Design review: a nanobody against a DUF3310 domain-containing protein

The target is a DUF3310 domain-containing protein from Lachnospiraceae, possibly one domain of a longer chain: MKEIRPDHYKQTSLECFSVMKLFLGKRGFVAFCMGNVFKYLWRHEAKNGQEDVDKAGTYLMQLNDMKKHGELAKSDERKLESLMELYRKESEKYAQS
The starting binder is a nanobody, numbered here sequentially along the chain shown: QVQLVESGGGLVQAGGSLRLSCAASGFIVRHHGMYWYRQAPGKEREWVAAILGNKGSTEYADSVKGRFTISRDNAKNTVYLQMNSLKPEDTAVYYCYVLLSSEYWGQGTQVTVSA

Predicted complex (target, then binder):
């Protein structure tokens, strides 16, 4: 049997999320997304700048989609609101150029 | 007021090309990640392409890699999706998207690829 070619499976962010959600379950996926939002918003000035803020956005997009489908607990909805506000503030740092 | 307006959709034969445009107002496209999604009848909306960061790093779904190109024209505040080598399975409504303080979607533009 020929070896699977992993280059096409290394697409990490947007395309991988549906597989991750199935693997981790809903609650695990929420925690994964929130952790990544924190990571990217914490480090962006020391790492990749606006690209890191935009990466945090990709995880927030997943959480917003789960909220629309009624898949988010109320406590997580409140956390999502807080993370969205942090995202907005950090994004504004790059809007000054 | 934030607005996204897609245009450029239409009917095209398999193997053909189209260029979609997403004209943005109320924010500057260079300062935010910009995304294309599509939704075929009876299916969930799926991500197609993204352009991230001020340098414009691009990412694509596997199904469109090598055929589609996302780009932006910062002077026109517009994002594009160049679609080449179109297949019937690319038939969908295509949506432009941005995440600011909330999510914003355009109204969509229909792309139909006939055999």
């Amino acid at each position: 049997m020929k070896e699977i070619r992993p280059d096409h499976y290394k697409q990490t962010s947007l395309e991988c999320f549906s597989v991750m959600k199935l693997f981790l379950g809903k609650r695990g996926f929420v925690a994964f997304c929130m952790g990544n939002v924190f990571k990217y918003l914490w480090r962006h000035e020391a790492k990749n700048g606006q690209e890191d803020v935009d990466k945090a956005g990709t995880y927030l997009m997943q959480l917003n989609d789960m909220k629309k489908h009624g898949e988010l607990a109320k406590s997580d909805e409140r956390k999502l609101e807080s993370l969205m506000e942090l995202y907005r503030k950090e994004s504004e740092k790059y809007a000054q150029s | 007021q934030v607005q996204l307006v897609e245009s450029g959709g239409g009917l095209v034969q398999a193997g053909g090309s189209l260029r979609l445009s997403c004209a943005a107002s109320g924010f500057i496209v260079r300062h935010h990640g910009m995304y294309w999604y599509r939704q075929a009848p009876g299916k969930e909306r799926e991500w197609v392409a993204a352009i991230l960061g001020n340098k414009g790093s691009t990412e694509y779904a596997d199904s469109v890699k090598g055929r589609f190109t996302i780009s932006r024209d910062n002077a026109k505040n517009t994002v594009y999706l160049q679609m080449n080598s179109l297949k019937p399975e690319d038939t969908a409504v295509y949506y432009c998207y941005v995440l600011l303080s909330s999510e914003y979607w355009g109204q969509g533009t229909q792309v139909t690829v006939s055999a």
Structures and outcomes alike come from computation on modelled interfaces; nothing here was measured at the bench.

1. The first mutant makes one swap in CDR1, Y35H. Against the target, Y35H makes for a better binder, by prediction, and it becomes the working design. In the starting model the binder's Y35 lies against target residues L14, T58 and M61. H35 keeps only the contact with M61. The gain therefore doesn't come from more contact. A plausible reason is that histidine keeps an aromatic ring for M61 in a smaller, more polar side chain, which may suit a site that mixes nonpolar and polar residues.

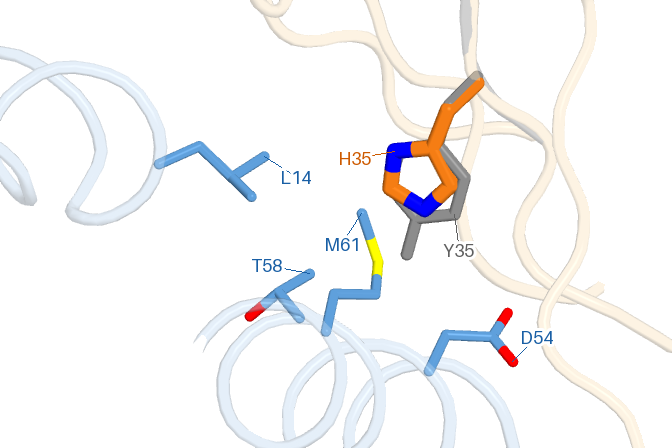
Y35H in close-up, with the old side chain in gray, the new one in orange and target residues L14, D54, T58 and M61 in blue. The close-ups each come from a single predicted structure, whose polar contacts are dashed; the text counts only contacts that most of the models share.

2. The next mutant changes CDR3 with S101A. The S101A variant is predicted to show binding on par with the running best, so the swap is not carried forward. Binder S101 rests against target R88, and A101 does the same. The swap removes a hydroxyl, but the model shows no hydrogen bond from that hydroxyl to the target. That probably explains why its loss costs so little.

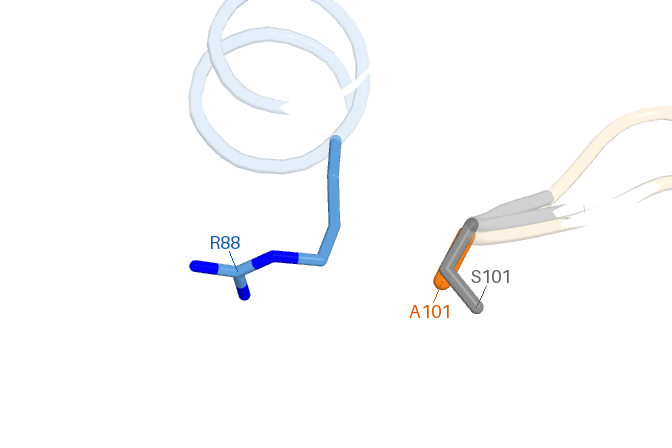
S101A in close-up, with target residue R88.

3. This mutant returns to CDR1 with G33A, a swap that adds a single methyl group. The G33A variant is predicted to bind the target far worse, and the working design stays as it was. The backbone of G33 hydrogen-bonds target D54. With A33 that bond is gone, and the residue merely sits against D54. Nearby, R30 loses its backbone hydrogen bond to Q50, and H31 loses its contact with Y94. The likely reading is that there is no room here for even a small side chain without disturbing the polar contacts around it.

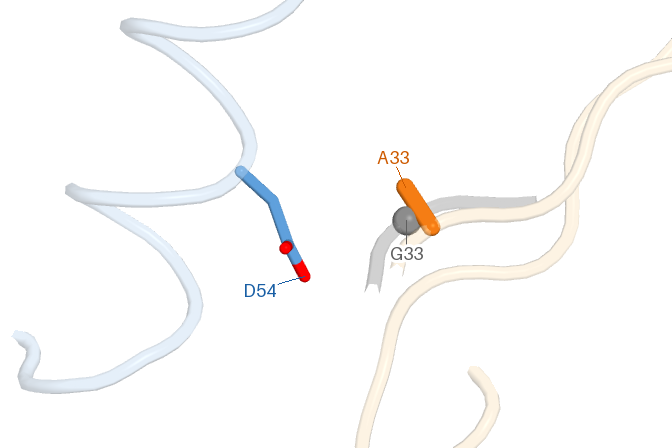
G33A in close-up, with target residue D54.

4. Two swaps arrive together: N54S in CDR2 and Y97R in CDR3. What N54S + Y97R does, basically, is boost binding, according to the model, and both swaps join the working design. Position 54 makes only slight contact with target Q50, before and after. Position 97 changes more. Y97 lies against M61, while R97 keeps that contact and adds a salt bridge to D65. Binder E103 also gains a hydrogen bond to N64, though it now sits near the like-charged D65. Two contacts are lost: Y37 with M61, and the D62 backbone hydrogen bond to E15. The new charge pairing is a reasonable explanation, but this pair of swaps can't say how the credit divides.

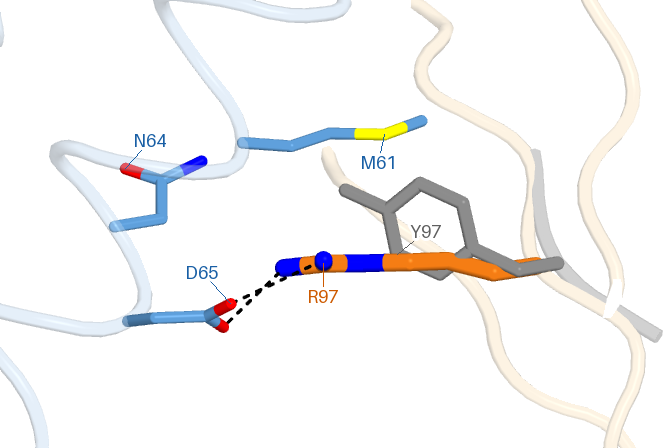
The Y97R swap of the N54S + Y97R mutant in close-up, with target residues M61, N64 and D65.

5. The next swap is E103D in CDR3, which shortens an acidic side chain by one carbon. E103D was evaluated for its effect on binding to the target, and the predicted call is favorable; D103 enters the working design. E103 hydrogen-bonds target N64 and lies against it, with D65 close by. D103 keeps the hydrogen bond and gives up some of the packing, and it still sits near D65. Elsewhere, D62 regains its backbone hydrogen bond to E15, and L99 touches M61 again. Perhaps the shorter acid fits better beside N64 and lets its neighbors settle, but the contact changes are small.

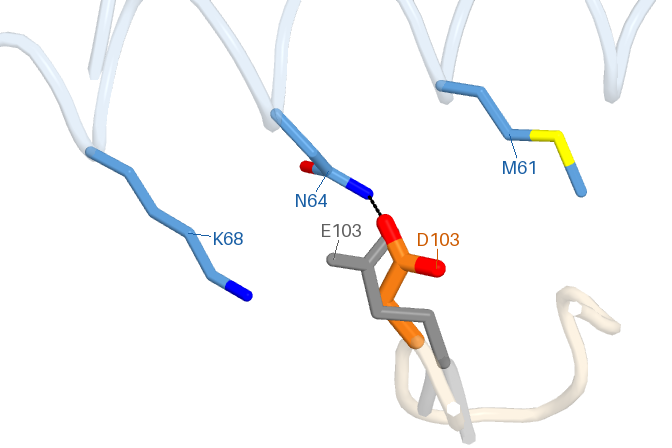
E103D in close-up, with target residues M61, N64 and K68.

6. Two CDR3 swaps are made at once, L99V and S101T. Against the target, L99V + S101T makes for a far worse binder, by prediction, and neither swap is kept. L99 reaches target residues G57, L60, M61, M84 and Y87, and its backbone hydrogen-bonds Y87. V99 keeps the hydrogen bond but loses G57 and L60. T101 stays against R88, just as S101 does. D62 also loses its contacts with E15, while D103 gains packing on N64. Valine is smaller than leucine and probably fills the nonpolar site less well, though this mutant alone can't separate the two swaps.

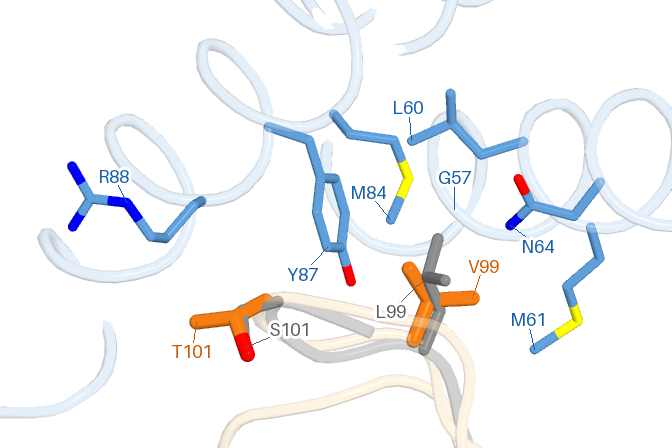
L99V + S101T in close-up, with target residues G57, L60, M61, N64, M84, Y87 and R88.

7. This mutant puts the original tyrosine back in CDR3 with R97Y, leaving the rest of the working design in place. The R97Y variant is predicted to show far weaker binding than the running best, so R97 stays. R97 uses its side chain three ways: a hydrogen bond to the backbone of M61, packing on M61 and a salt bridge with D65. Y97 keeps only the packing. There are compensations, since Y37 touches M61 again and D103 forms a salt bridge with K68, but they evidently don't make up the difference. The inference is that a positive charge facing D65 matters in this background, which supports R97 as a real contributor to the earlier paired gain.

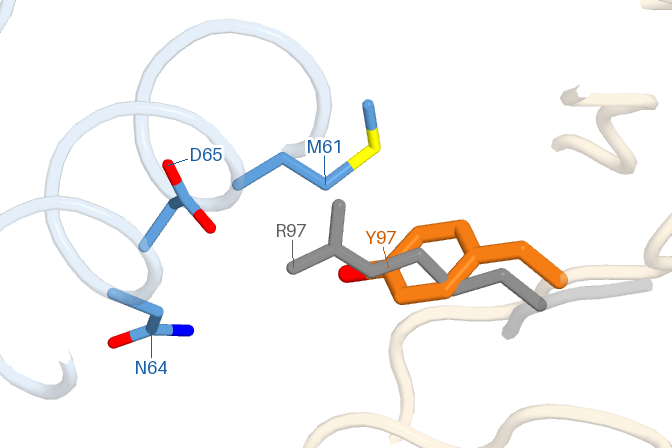
R97Y in close-up, with target residues M61, N64 and D65.

8. Here L99V is tried alone in CDR3. The L99V variant is predicted to bind the target worse, and L99 is retained. As in the paired mutant, V99 loses G57 and L60 but keeps M61, M84, Y87 and the backbone hydrogen bond. H31 even gains a side-chain hydrogen bond to the backbone of A95, and D103 packs on N64. The lost nonpolar contact likely outweighs both. The drop is smaller than for L99V + S101T, which hints that S101T adds some harm, though S101T was never tested alone.

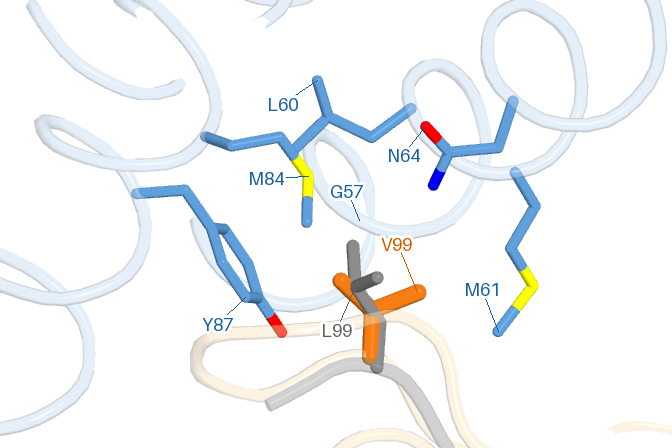
L99V in close-up, with target residues G57, L60, M61, N64, M84 and Y87.

9. The next swap is H35V, back in CDR1. What H35V does, basically, is reduce predicted binding by a large margin, and H35 stays. H35 lies against target residues T58 and M61. For V35 the prediction settles on no reliable placement, so there are no new contacts to compare. Valine has neither an aromatic ring nor a polar group. Since tyrosine and histidine both have a ring and both give a usable model here, its absence is a fair suspect, but no more than that.

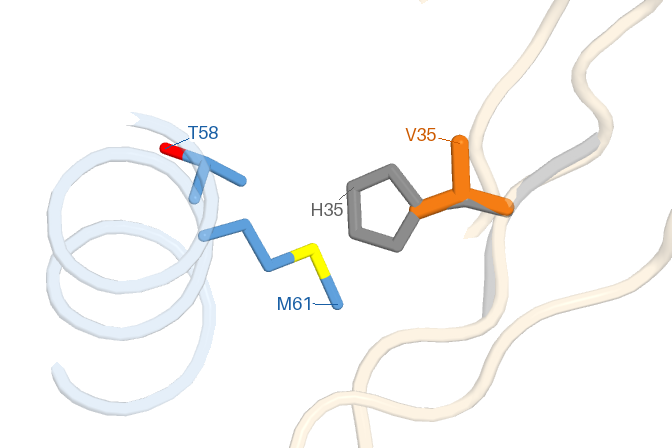
H35V in close-up, laid onto the earlier design's pose, with target residues T58 and M61.

10. This mutant makes two CDR3 swaps, R97Y and D103E, returning both positions to their starting residues. R97Y + D103E was evaluated for its effect on binding to the target, and the predicted call is unfavorable; neither swap is kept. Y97 packs on M61 but loses the salt bridge to D65 and the hydrogen bond to the M61 backbone. E103 trades its predecessor's hydrogen bond to N64 for packing there, and gains a salt bridge with K68. The expected loss is plain, but smaller than for R97Y alone. So the longer acid may suit Y97 better than the shorter one does, and still not replace what R97 brings.

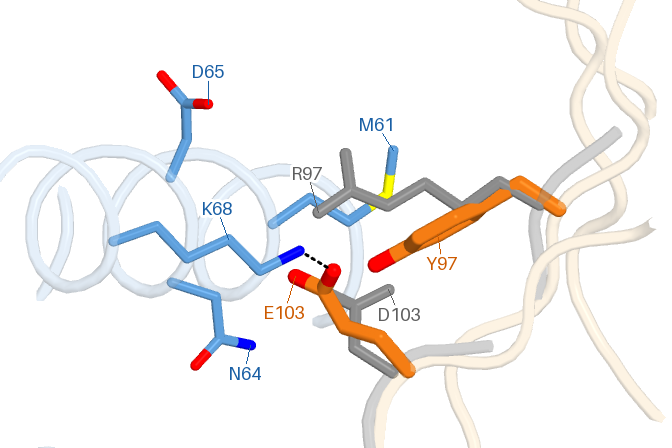
R97Y + D103E in close-up, with target residues M61, N64, D65 and K68.

11. Two swaps in and beside CDR2 come together, L52R and E59N. Against the target, L52R + E59N makes for a far worse binder, by prediction, and the working design is unchanged. L52 packs on D54, while R52 only grazes D54, K55 and T58. E59 has slight contacts with S13, L14 and K55, and N59 has no steady contact at all. The whole binder shifts in the model, and H35 loses T58. One candidate reason is that arginine brings its positive charge near the target's own K55, but the shifted pose and the second swap leave the cause open.

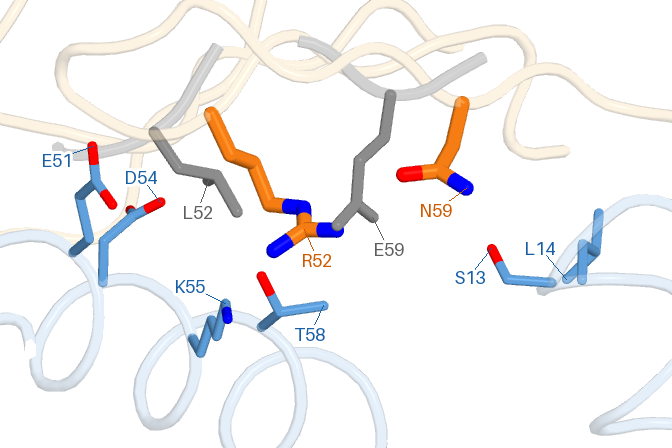
L52R + E59N in close-up, with target residues S13, L14, E51, D54, K55 and T58.

12. The next mutant trims the same CDR2 position with L52A. The L52A variant is predicted to show far weaker binding than the running best, so L52 remains. The leucine's packing on D54 shrinks to a graze. Other contacts go too: the R30 backbone hydrogen bond to Q50, H35 against T58, and the S57 hydrogen bond to E51. Binder R45 also ends up near the like-charged K68. Alanine is probably too small to hold this part of the interface in place, and with E59 untouched, position 52 appears to matter by itself.

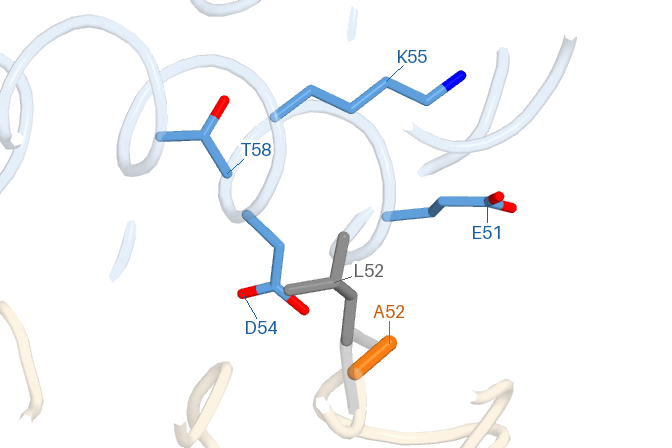
L52A in close-up, with target residues E51, D54, K55 and T58.

13. CDR3 is changed again, with L99E. The L99E variant is predicted to bind the target far worse, and L99 is kept. The model gives no dependable placement for E99, so its contacts can't be read. What the leucine has is clear: a largely nonpolar set of neighbors, with L60, M61, M84 and Y87 among them. A negative charge is likely a poor fit for that company.

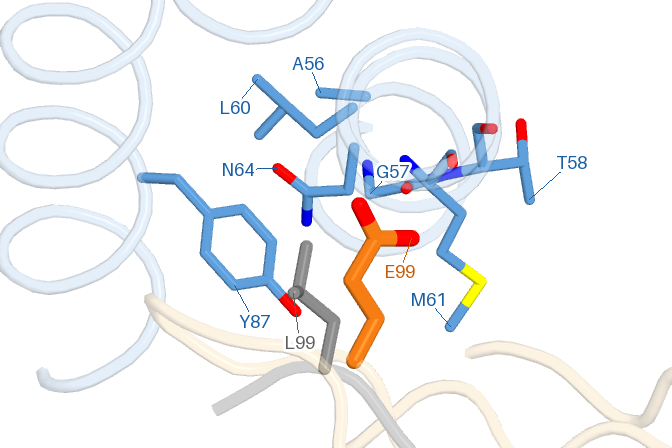
L99E in close-up, laid onto the earlier design's pose, with target residues A56, G57, T58, L60, M61, N64 and Y87.

14. This swap is S101Q in CDR3, a longer polar side chain. What S101Q does, basically, is leave predicted binding as it was, and S101 stays. Q101 still packs on R88 and adds hydrogen bonds to it from both side chain and backbone. On paper that is a richer contact, yet no benefit is predicted. The contacts don't explain why.

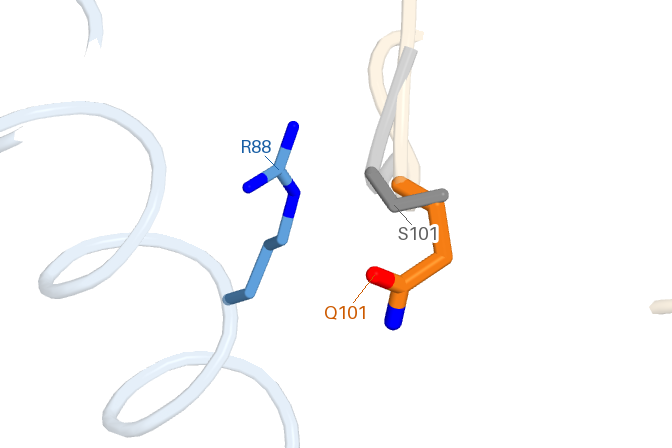
S101Q in close-up, with target residue R88.

15. The next mutant changes CDR2 with G53N. G53N was evaluated for its effect on binding to the target, and the predicted call is strongly unfavorable; G53 stays. N53 keeps the glycine's backbone hydrogen bond to D54, adds one from its side chain and packs on Q50. Meanwhile R30 loses its backbone hydrogen bond to Q50, H35 loses T58, and S57 loses its hydrogen bond to E51. The bulkier side chain probably gains its own contacts at its neighbors' expense.

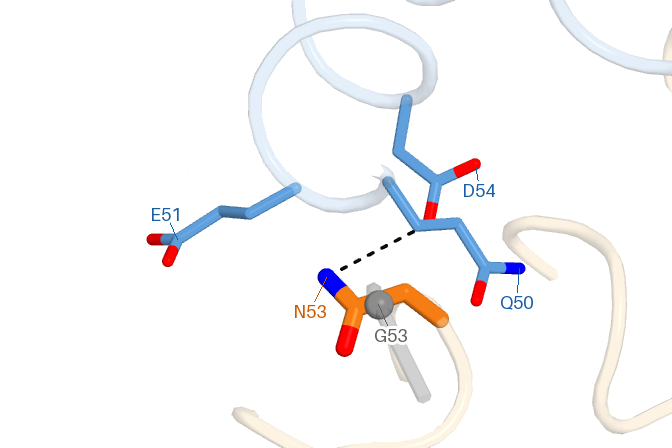
G53N in close-up, with target residues Q50, E51 and D54.

16. Another mutant at position 99 carries L99H in CDR3. Against the target, L99H makes for a far worse binder, by prediction, and the swap is dropped. Again the model offers no trustworthy placement, so there are no new contacts to weigh against the leucine's. Histidine is more polar than leucine, which may be the trouble among these nonpolar neighbors. The same residue does well at position 35, so the setting matters as much as the side chain.

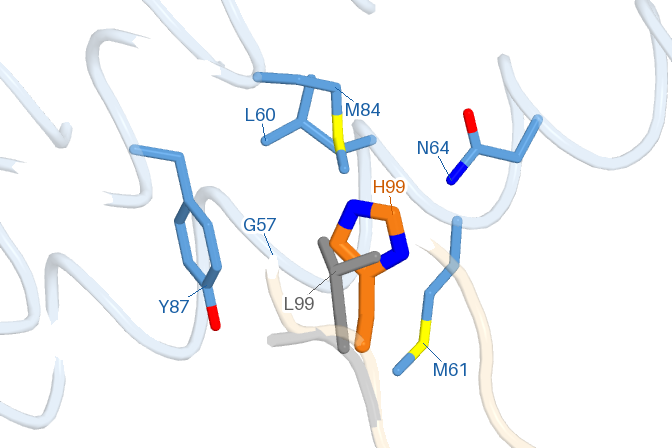
L99H in close-up, laid onto the earlier design's pose, with target residues G57, L60, M61, N64, M84 and Y87.

The best design overall is the one reached with E103D. It carries Y35H, N54S, Y97R and E103D, and is predicted to bind far better than the start: QVQLVESGGGLVQAGGSLRLSCAASGFIVRHHGMHWYRQAPGKEREWVAAILGSKGSTEYADSVKGRFTISRDNAKNTVYLQMNSLKPEDTAVYYCRVLLSSDYWGQGTQVTVSA

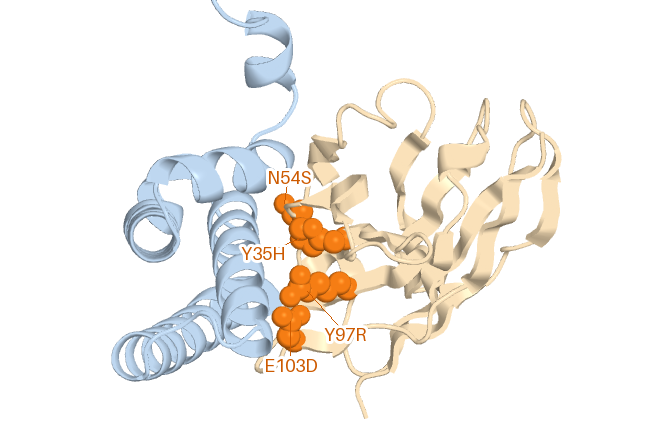
The whole final complex, with the target in pale blue, the binder in pale orange and the side chains that differ from the start as orange spheres.

What this target wants, as far as the predictions go, is a nonpolar anchor with well-placed polar contacts around it. Position 99 is the anchor. The models favor leucine there, facing G57, L60, M61, M84 and Y87; valine is too small, and glutamate and histidine fare worse still. Position 52 also favors leucine, against D54. Alanine loses heavily, and arginine fails too, though only in company with E59N.

Position 97 favors arginine, which can pair with D65 and still cover M61. Position 103 favors a short acid that hydrogen-bonds N64, at least alongside R97; with Y97, glutamate looks the less costly choice. Position 35 favors histidine over tyrosine, and valine is best avoided.

Positions 33 and 53 favor glycine. Both use their backbones to reach D54, and a side chain at either one is predicted to cost contacts nearby, even when it adds a hydrogen bond of its own. Position 101, against R88, is forgiving: serine, alanine and glutamine come out level, while threonine is in doubt. N54S is carried in the final design, but its own effect was never isolated.

For the next round, the predictions favor keeping L52, L99, R97 and both glycines, and judging a swap by what its neighbors lose as well as by what it gains.